User: The target is uracil-DNA glycosylase from Salinicoccus: MSPSKGGSASMLQRMPQDWVRAITPHISNPNALSALKCAVDTEYQNHTVFPQRSLIFHAFQRTPYRDVKVVILGQDPYPTPGHATGMAFSVPQNVKIARSLSNIFKERLNDVGIPVSSSGNLSHWADQGVLLLNTILTVRSGAANSHKSIGWQHIIDPVIEALNHKPHPIVYILWGGHAHAYEKRIDTSKHIVIKSSHPSPLGAYKSGAPFIGSKCFSRTNAALIRHGLTPIDWSN

The starting minibinder is: MKLTPFQEAVLLYAAVLMGLPLDGDDVDDAAIINAFRAVLEAHREVRSGRGSRRENERRLLEAAEDFLEYVRGMLD

Structure prediction before any mutation:
Amino acid sequence: MSPSKGGSASMLQRMPQDWVRAITPHISNPNALSALKCAVDTEYQNHTVFPQRSLIFHAFQRTPYRDVKVVILGQDPYPTPGHATGMAFSVPQNVKIARSLSNIFKERLNDVGIPVSSSGNLSHWADQGVLLLNTILTVRSGAANSHKSIGWQHIIDPVIEALNHKPHPIVYILWGGHAHAYEKRIDTSKHIVIKSSHPSPLGAYKSGAPFIGSKCFSRTNAALIRHGLTPIDWSN
Amino acid sequence: MKLTPFQEAVLLYAAVLMGLPLDGDDVDDAAIINAFRAVLEAHREVRSGRGSRRENERRLLEAAEDFLEYVRGMLD
């Protein structure tokens, strides 16, 4: 085969073009993108991998680069069949919501009065500029975090860097230690970081900065309004 | 005391179980349970003596680190 120049072009062909334009200046290692594409393709060929290929970049399809005003970081896709949508924390409408998402809806009710939902589909948030961003975009069925070392940082790090260059502040909501580790990549002189423990029952009530009681939804909207941006309707 | 990643995973899973009954029907809990099962399966392969010892030990290290990072992110 006489392929295109390197796997970076091929992997980026799977992303929406607005995002490709935004992140390309920040890609420092095209060979690493080639390696990532090869490894991901091999995984889909030899294993059951989630989400389905067409959804790998779904968060970027739902939330164009221009529209991003809030980022919620997740770790990797749900490894249980039928759950991963390509957007962090979101599940298809007819799928039983996870305990983490139940706690998210509980805090939403307490914070901004929106009733808990039986649907875990968060695409309404994404359509308003909330980027539901996993930092690892694929996972083997049944094996959480199994692709942590496959090379997704070679896409995700440029994504964060492109977001640092947005002409307005972005609000980052960072739940739990995985997401907190990304604070060092965020230009906090310009962008706003709201941190708490993780919404999982393992962490939601952790002393110090618990997720329950954090008021992350109203605090995000206050920050958006302070900077002249339309607040998020957190219903789903 | 210096624990291997496998030993750390075992202790962390025990601590999780002491603090929260896991429900295998909940997708979050199933992810934790299955990630730990992967650690146990990889450990079993190392102990079996079958195949490449170096490859089996690498897979055990990966499974243990995958589990540890996944759960620690929730416990922060």
């Amino acid at each position: 085969m006489s392929p295109s120049k390197g796997g970076s072009a091929s992997m980026l062909q799977r992303m929406p073009q607005d995002w490709v334009r935004a992140i390309t200046p920040h890609i420092s290692n095209p060979n690493a993108l080639s390696a990532l594409k090869c490894a991901v393709d091999t995984e889909y060929q030899n294993h059951t991998v989630f989400p389905q290929r067409s959804l790998i970049f779904h968060a970027f399809q739902r939330t164009p680069y221009r529209d991003v005003k809030v980022v919620i970081l997740g770790q990797d896709p749900y490894p249980t069949p039928g759950h991963a949508t390509g957007m962090a924390f979101s599940v298809p409408q007819n799928v039983k919501i996870a305990r983490s998402l139940s706690n998210i809806f509980k805090e939403r009710l307490n914070d901004v009065g929106i009733p808990v939902s039986s649907s875990g589909n968060l695409s309404h948030w994404a359509d308003q500029g909330v980027l539901l961003l996993n930092t690892i975009l694929t996972v083997r069925s049944g094996a959480a975090n199994s692709h942590k070392s496959i090379g997704w940082q070679h896409i995700i790090d440029p994504v964060i860097e492109a977001l640092n260059h947005k002409p307005h502040p972005i609000v980052y909501i960072l739940w739990g230690g995985h997401a907190h580790a990304y604070e060092k990549r965020i230009d906090t002189s310009k962008h706003i970081v709201i941190k708490s423990s993780h919404p999982s029952p393992l962490g939601a009530y952790k002393s110090g900065a618990p997720f329950i009681g954090s008021k992350c939804f109203s605090r995000t909207n206050a920050a958006l309004i302070r900077h002249g941006l339309t607040p998020i309707d957190w219903s789903n | 005391m210096k624990l291997t990643p496998f030993q750390e995973a075992v202790l962390l899973y025990a601590a999780v179980l002491m603090g929260l009954p896991l429900d295998g029907d909940d997708v979050d809990d199933a992810a934790i349970i299955n990630a730990f099962r992967a650690v146990l399966e990889a450990h079993r392969e190392v102990r079996s003596g079958r195949g490449s010892r170096r490859e089996n030990e690498r897979r055990l290290l990966e499974a243990a680190e995958d589990f540890l990072e996944y759960v620690r992110g929730m416990l922060d």

Where do they meet?

Model: Mostly along the target's loops. Binder helix 2 lies against target Y78 to H83 and A98 to S100. Helix 3 runs past target A144, N145 and K148 to the H198 to L202 loop, and helix 1 also reaches L202. Nothing here has been assayed: the structures and all effects on binding are a model's predictions.

User: The first trial changes the binder by D29E+E62A+Y70R. How does it fare?

Model: It is strongly disfavored by the calculation. D29 had a salt bridge to target R99, Y70 rested against target A144 and N145, and E62 had no stable partner. The variant has no reliable placement, so the cause is unresolved and the start remains the incumbent.

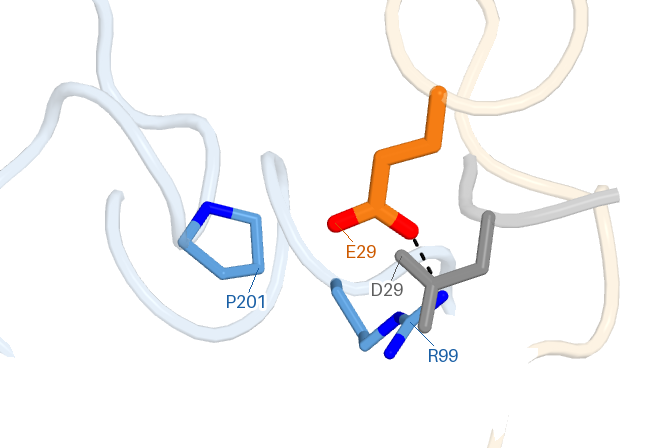
D29E near target R99 and P201, with the old side chain gray, the new one orange and target residues blue. In every panel, a dashed line is a polar contact in that particular model; a bond that most other predictions lack is treated as absent in the text.

User: What about D26E+D29W+D76R?

Model: This is predicted to be highly deleterious, with no dependable bound structure. Binder D26 and D29 both engaged target R99, and binder D76 bonded through its backbone to target K206. Losing two acids near positive residues may contribute.

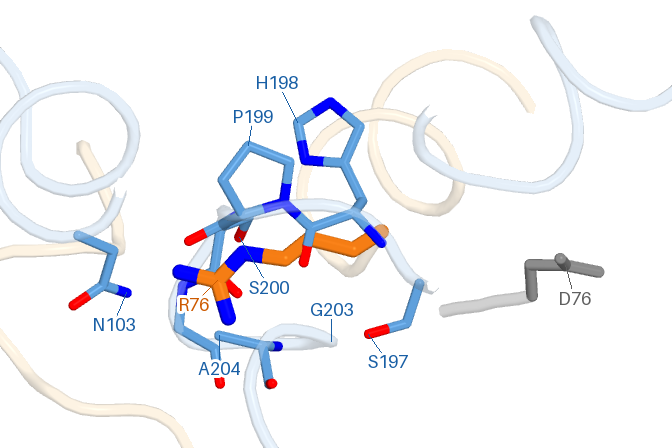
D76R, overlaid on the earlier pose, near target H198, S200 and P201.

User: And N34P+D66E+L75Q?

Model: The calculation strongly disfavors it and cannot place it reliably. N34 touched target G142, D66 paired with target K148, and L75 lay against target L202. Proline could disrupt helix 2 and glutamine could weaken a hydrophobic contact, but neither is tested alone.

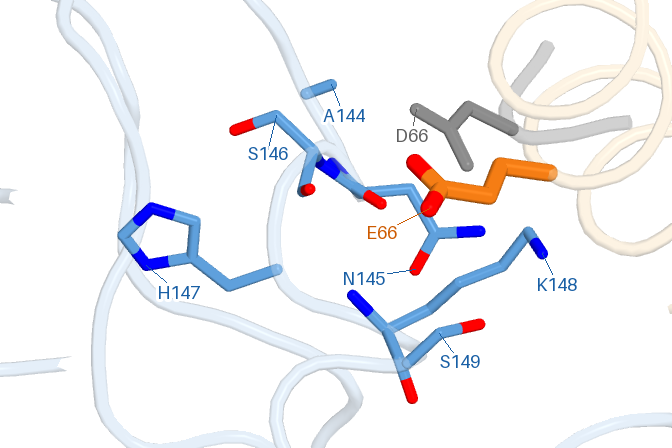
D66E, overlaid on the earlier pose, near target N145 and K148.

User: What does V27E do alone?

Model: It is predicted to be deleterious. Valine nestled among target Y78, T80, H83 and A98. Glutamate adds hydrogen bonds to T80 and H83, but binder D28 loses its bond to the backbone of target R99, and binder N34 leaves target G142. Those losses may outweigh the gain here.

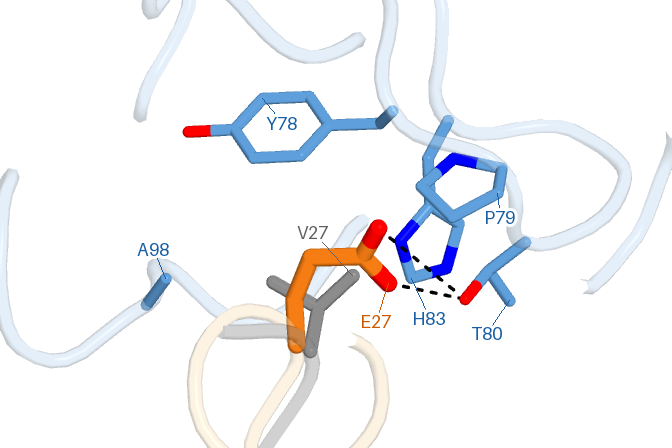
V27E among target Y78, T80, H83 and A98.

User: How about D28E+D66S?

Model: The pair is favored by the calculation and becomes the incumbent. The longer E28 keeps hydrogen bonds to target S100 and now packs against it, though the bond to target R99's backbone goes. S66 gives up the salt bridge with target K148 but adds a bond to target N145's backbone. Some contacts fade elsewhere, and the credit cannot be divided.

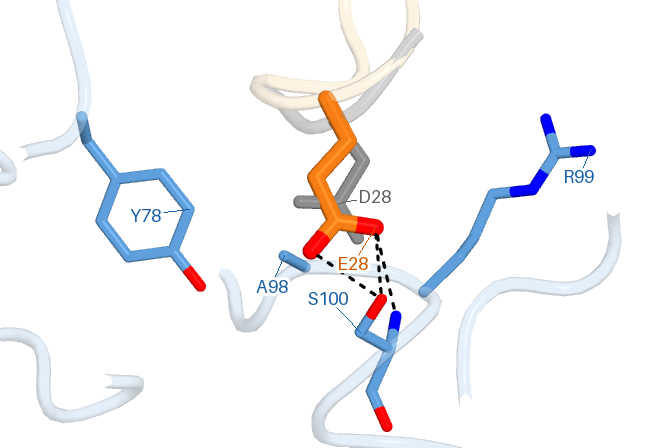
D28E beside target A98, R99 and S100.

User: What happens with A35M?

Model: It is predicted to be neutral and is not kept. Alanine only grazed target G142 and A144, whereas methionine settles against A144. Binder E65 loses a salt bridge to target K148 and S66 loosens on target N145, perhaps cancelling the gain.

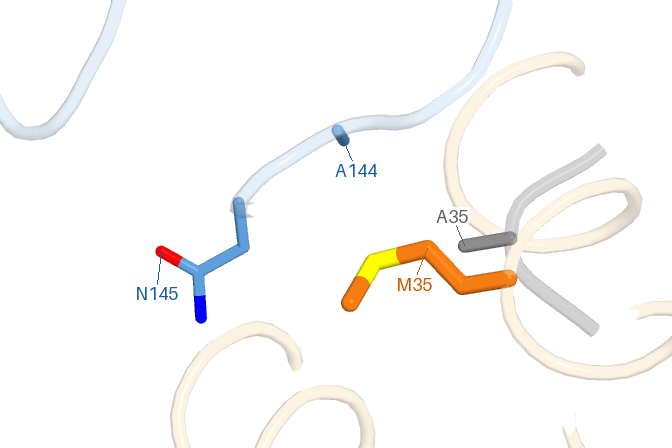
A35M near target A144 and N145.

User: And E28R+E62D+D76R?

Model: That is heavily disfavored by the calculation, and no trustworthy complex emerges. In the incumbent, E28 bonds to target S100, while binder E62 and D76 form salt bridges with target K148 and K206. Two charge reversals plausibly suit this positive surface poorly.

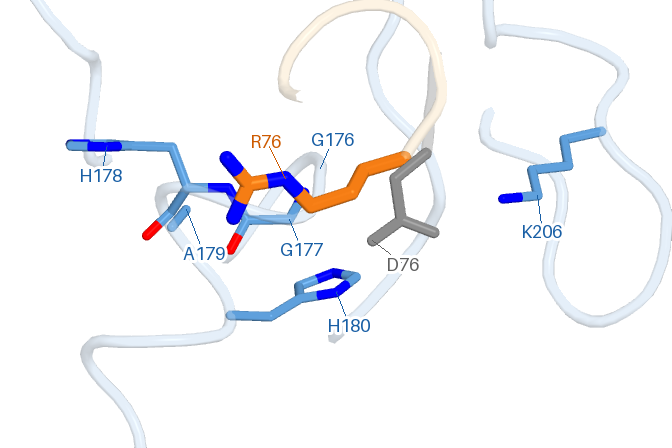
D76R, overlaid on the earlier pose, near target G177 and K206.

User: What of L20D+Y70K+M74F?

Model: It is predicted to be very deleterious. D20 gains a salt bridge to target R99 but leaves target P201. K70 gains one to target D76 but leaves target N145. F74 keeps methionine's packing partners, yet loses the backbone bond to target G203. The new charge pairs apparently do not repay what is lost.

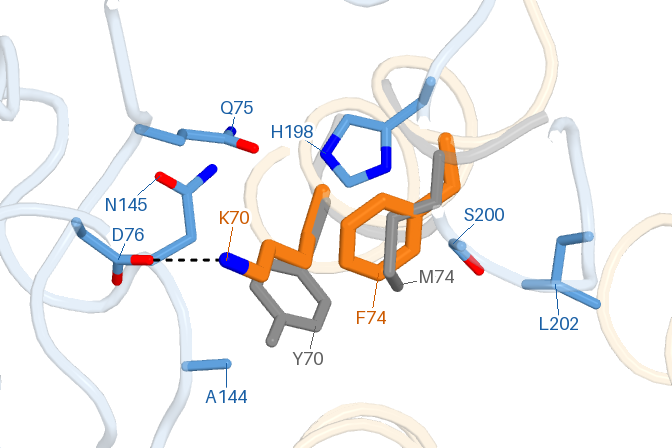
M74F and Y70K near target D76, A144, H198 and S200.

User: How does D26Y+A31S fare?

Model: The calculation disfavors it by a wide margin, leaving its position uncertain. D26 bonded to the backbone of target R99, and A31 touched target P79. Tyrosine may be too bulky for that loop position, though the serine could also matter.

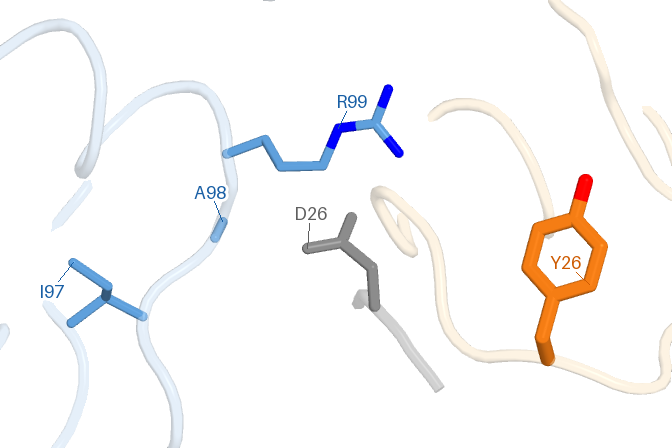
D26Y, overlaid on the earlier pose, near target I97, A98 and R99.

User: What about V27E+A35M+Y70W?

Model: This is predicted to be beneficial, and all three changes enter the incumbent. E27 hydrogen-bonds to target T80 and H83, and M35 meets target A144. W70 keeps tyrosine's contacts, reaches target Q75 and bonds to target D76, as its larger ring and NH allow. Binder G73 also regains a backbone bond to target G177, while binder A31 leaves target P79.

Since V27E alone was disfavored and A35M neutral, tryptophan is a tempting explanation. However, it is never isolated, and V27E now has E28 as its neighbor.

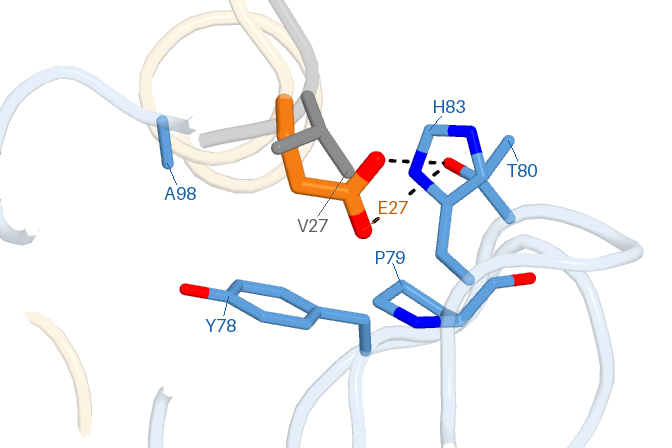
V27E beside target Y78, T80 and H83.

User: And D29N+L75Y+D76N?

Model: It is strongly disfavored by the calculation, which finds no credible docking. The amides remove the charges that paired with target R99 and K206, and tyrosine replaces the leucine against target L202. Any of these could be responsible.

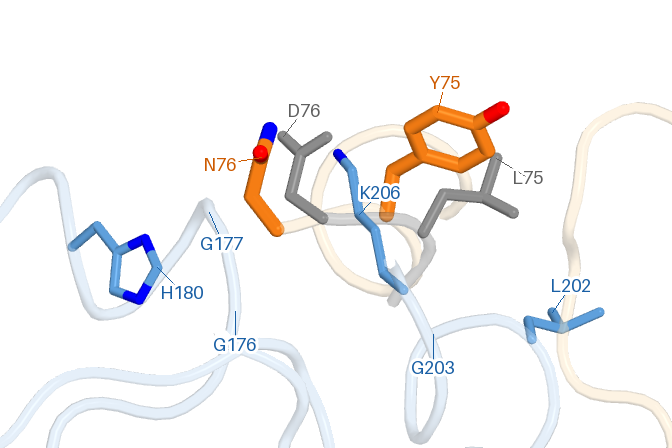
D76N and L75Y, overlaid on the earlier pose, near target L202 and K206.

User: What does M74T do?

Model: It is predicted to be highly deleterious. Methionine lay across target H198 and S200, with a backbone bond to target G203. Threonine still touches H198, but bonds through its backbone to S200 and loses G203. A short, branched side chain probably fills this space poorly.

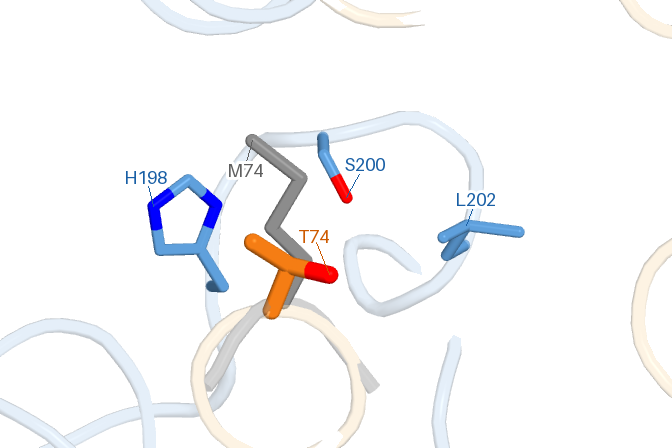
M74T near target H198, S200 and L202.

User: How about E27N+E28Y?

Model: The calculation disfavors the pair sharply and gives no settled binding mode. The glutamates bonded to target T80, H83 and S100. Asparagine may fall short, and tyrosine may crowd S100.

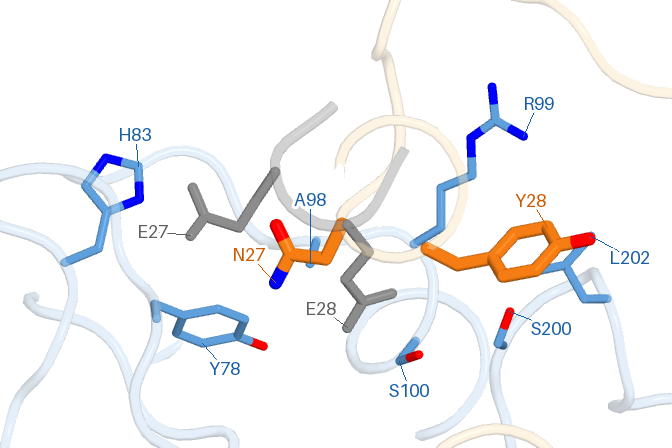
E27N and E28Y, overlaid on the earlier pose, near target Y78, H83 and S100.

User: And E28I+M74S?

Model: This is predicted to be severely deleterious, with no reliable placement. Isoleucine cannot make E28's side-chain hydrogen bonds to target S100, and serine lacks methionine's reach across target H198 and S200. Their separate costs are unknown.

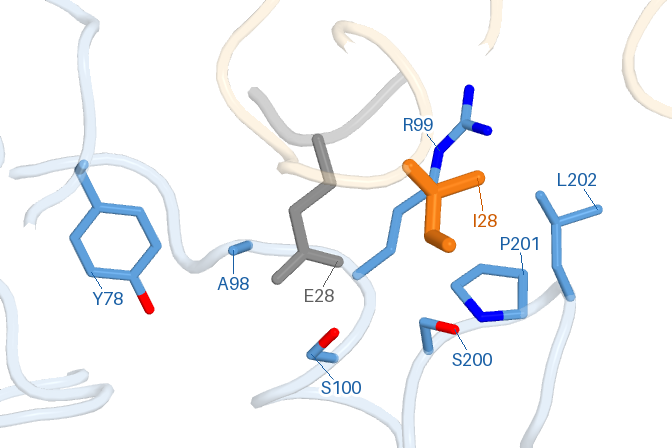
E28I near target A98, R99 and S100.

User: What happens with G19R?

Model: It is favored by the calculation and joins the incumbent. Glycine had no lasting target contact, and arginine only brushes target L202, although neighboring binder L20 gains contact with target R99. The change may steady the end of helix 1, but the contacts explain little.

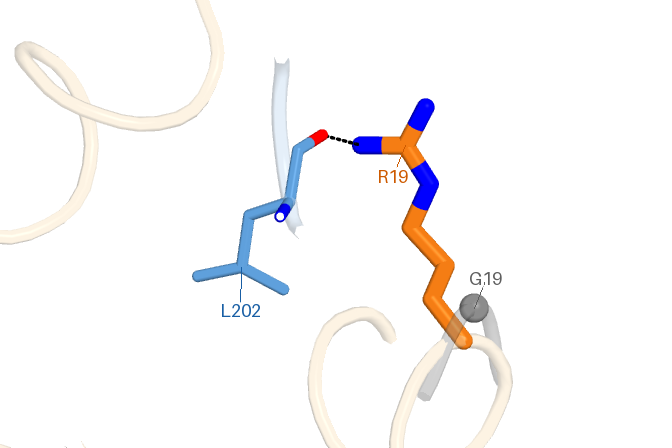
G19R near target L202.

User: What of E28H+M74E+L75V?

Model: It is predicted to be strongly deleterious, and its placement is unresolved. The changes remove the acid at target S100, put a charge against target H198 and shorten the side chain at target L202. No single cause stands out.

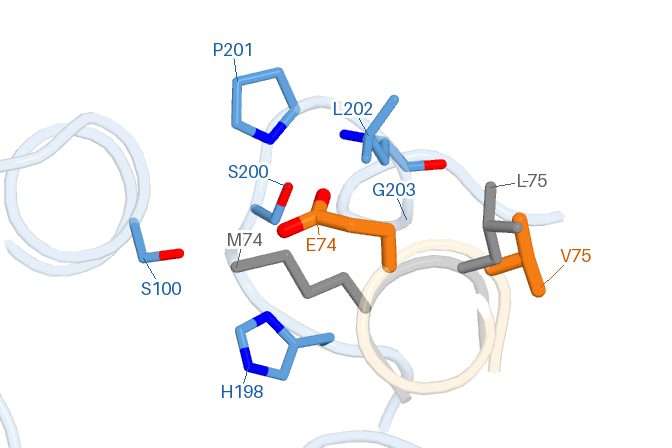
M74E and L75V, overlaid on the earlier pose, near target H198, S200 and L202.

User: And D29S+M74E?

Model: This is heavily disfavored by the calculation. S29 loses the salt bridge and hardly reaches target R99. E74 keeps methionine's contacts and adds a hydrogen bond to target S200. Binder E28 gains contact with R99, but L20 loses its own, D26 loses its bond there, and W70 loses its bond to target D76. Either the missing charge at 29 or the added one at 74 may be at fault.

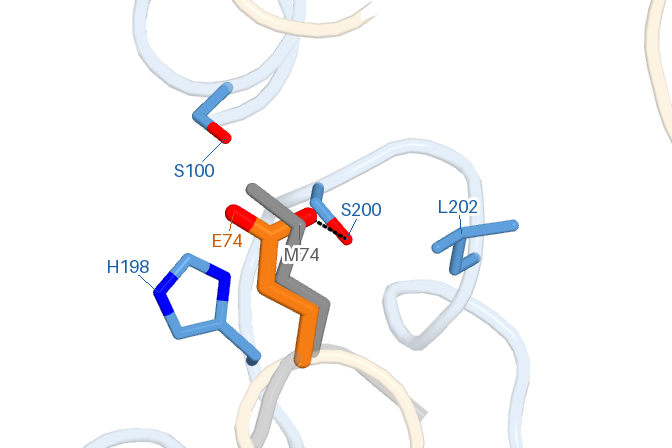
M74E near target H198, S200 and L202.

User: Which design is best overall?

Model: The one carrying G19R+V27E+D28E+A35M+D66S+Y70W, which the calculation strongly favors over the start, with a confidently modelled interface: MKLTPFQEAVLLYAAVLMRLPLDGDDEEDAAIINMFRAVLEAHREVRSGRGSRRENERRLLEAAESFLEWVRGMLD

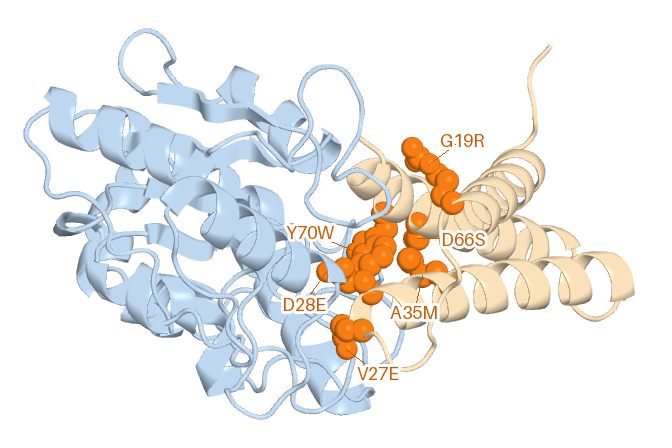
The final complex, with the target pale blue, the binder pale orange and side chains that differ from the start as orange spheres.

User: What does this target want from a binder?

Model: The predictions favor an acidic patch, with D26 and D29 at target R99, E28 at target S100 and, in the final context, E27 at target T80 and H83. They favor hydrophobic V16, L20 and L75 around target L202, and methionine at 74 across target H198 and S200. The best design also has W70 bonding to target D76, M35 against target A144, a small polar S66 at target N145, its own D76 paired with target K206, and R19, whose benefit is largely unexplained.

The predictions argue against threonine at 74 and, less certainly because the changes came in groups, against other replacements there or stripping the acids from binder positions 26, 28, 29 and 76. Avoid judging a change by an added hydrogen bond or salt bridge alone, since several disfavored variants gain one while losing contacts elsewhere.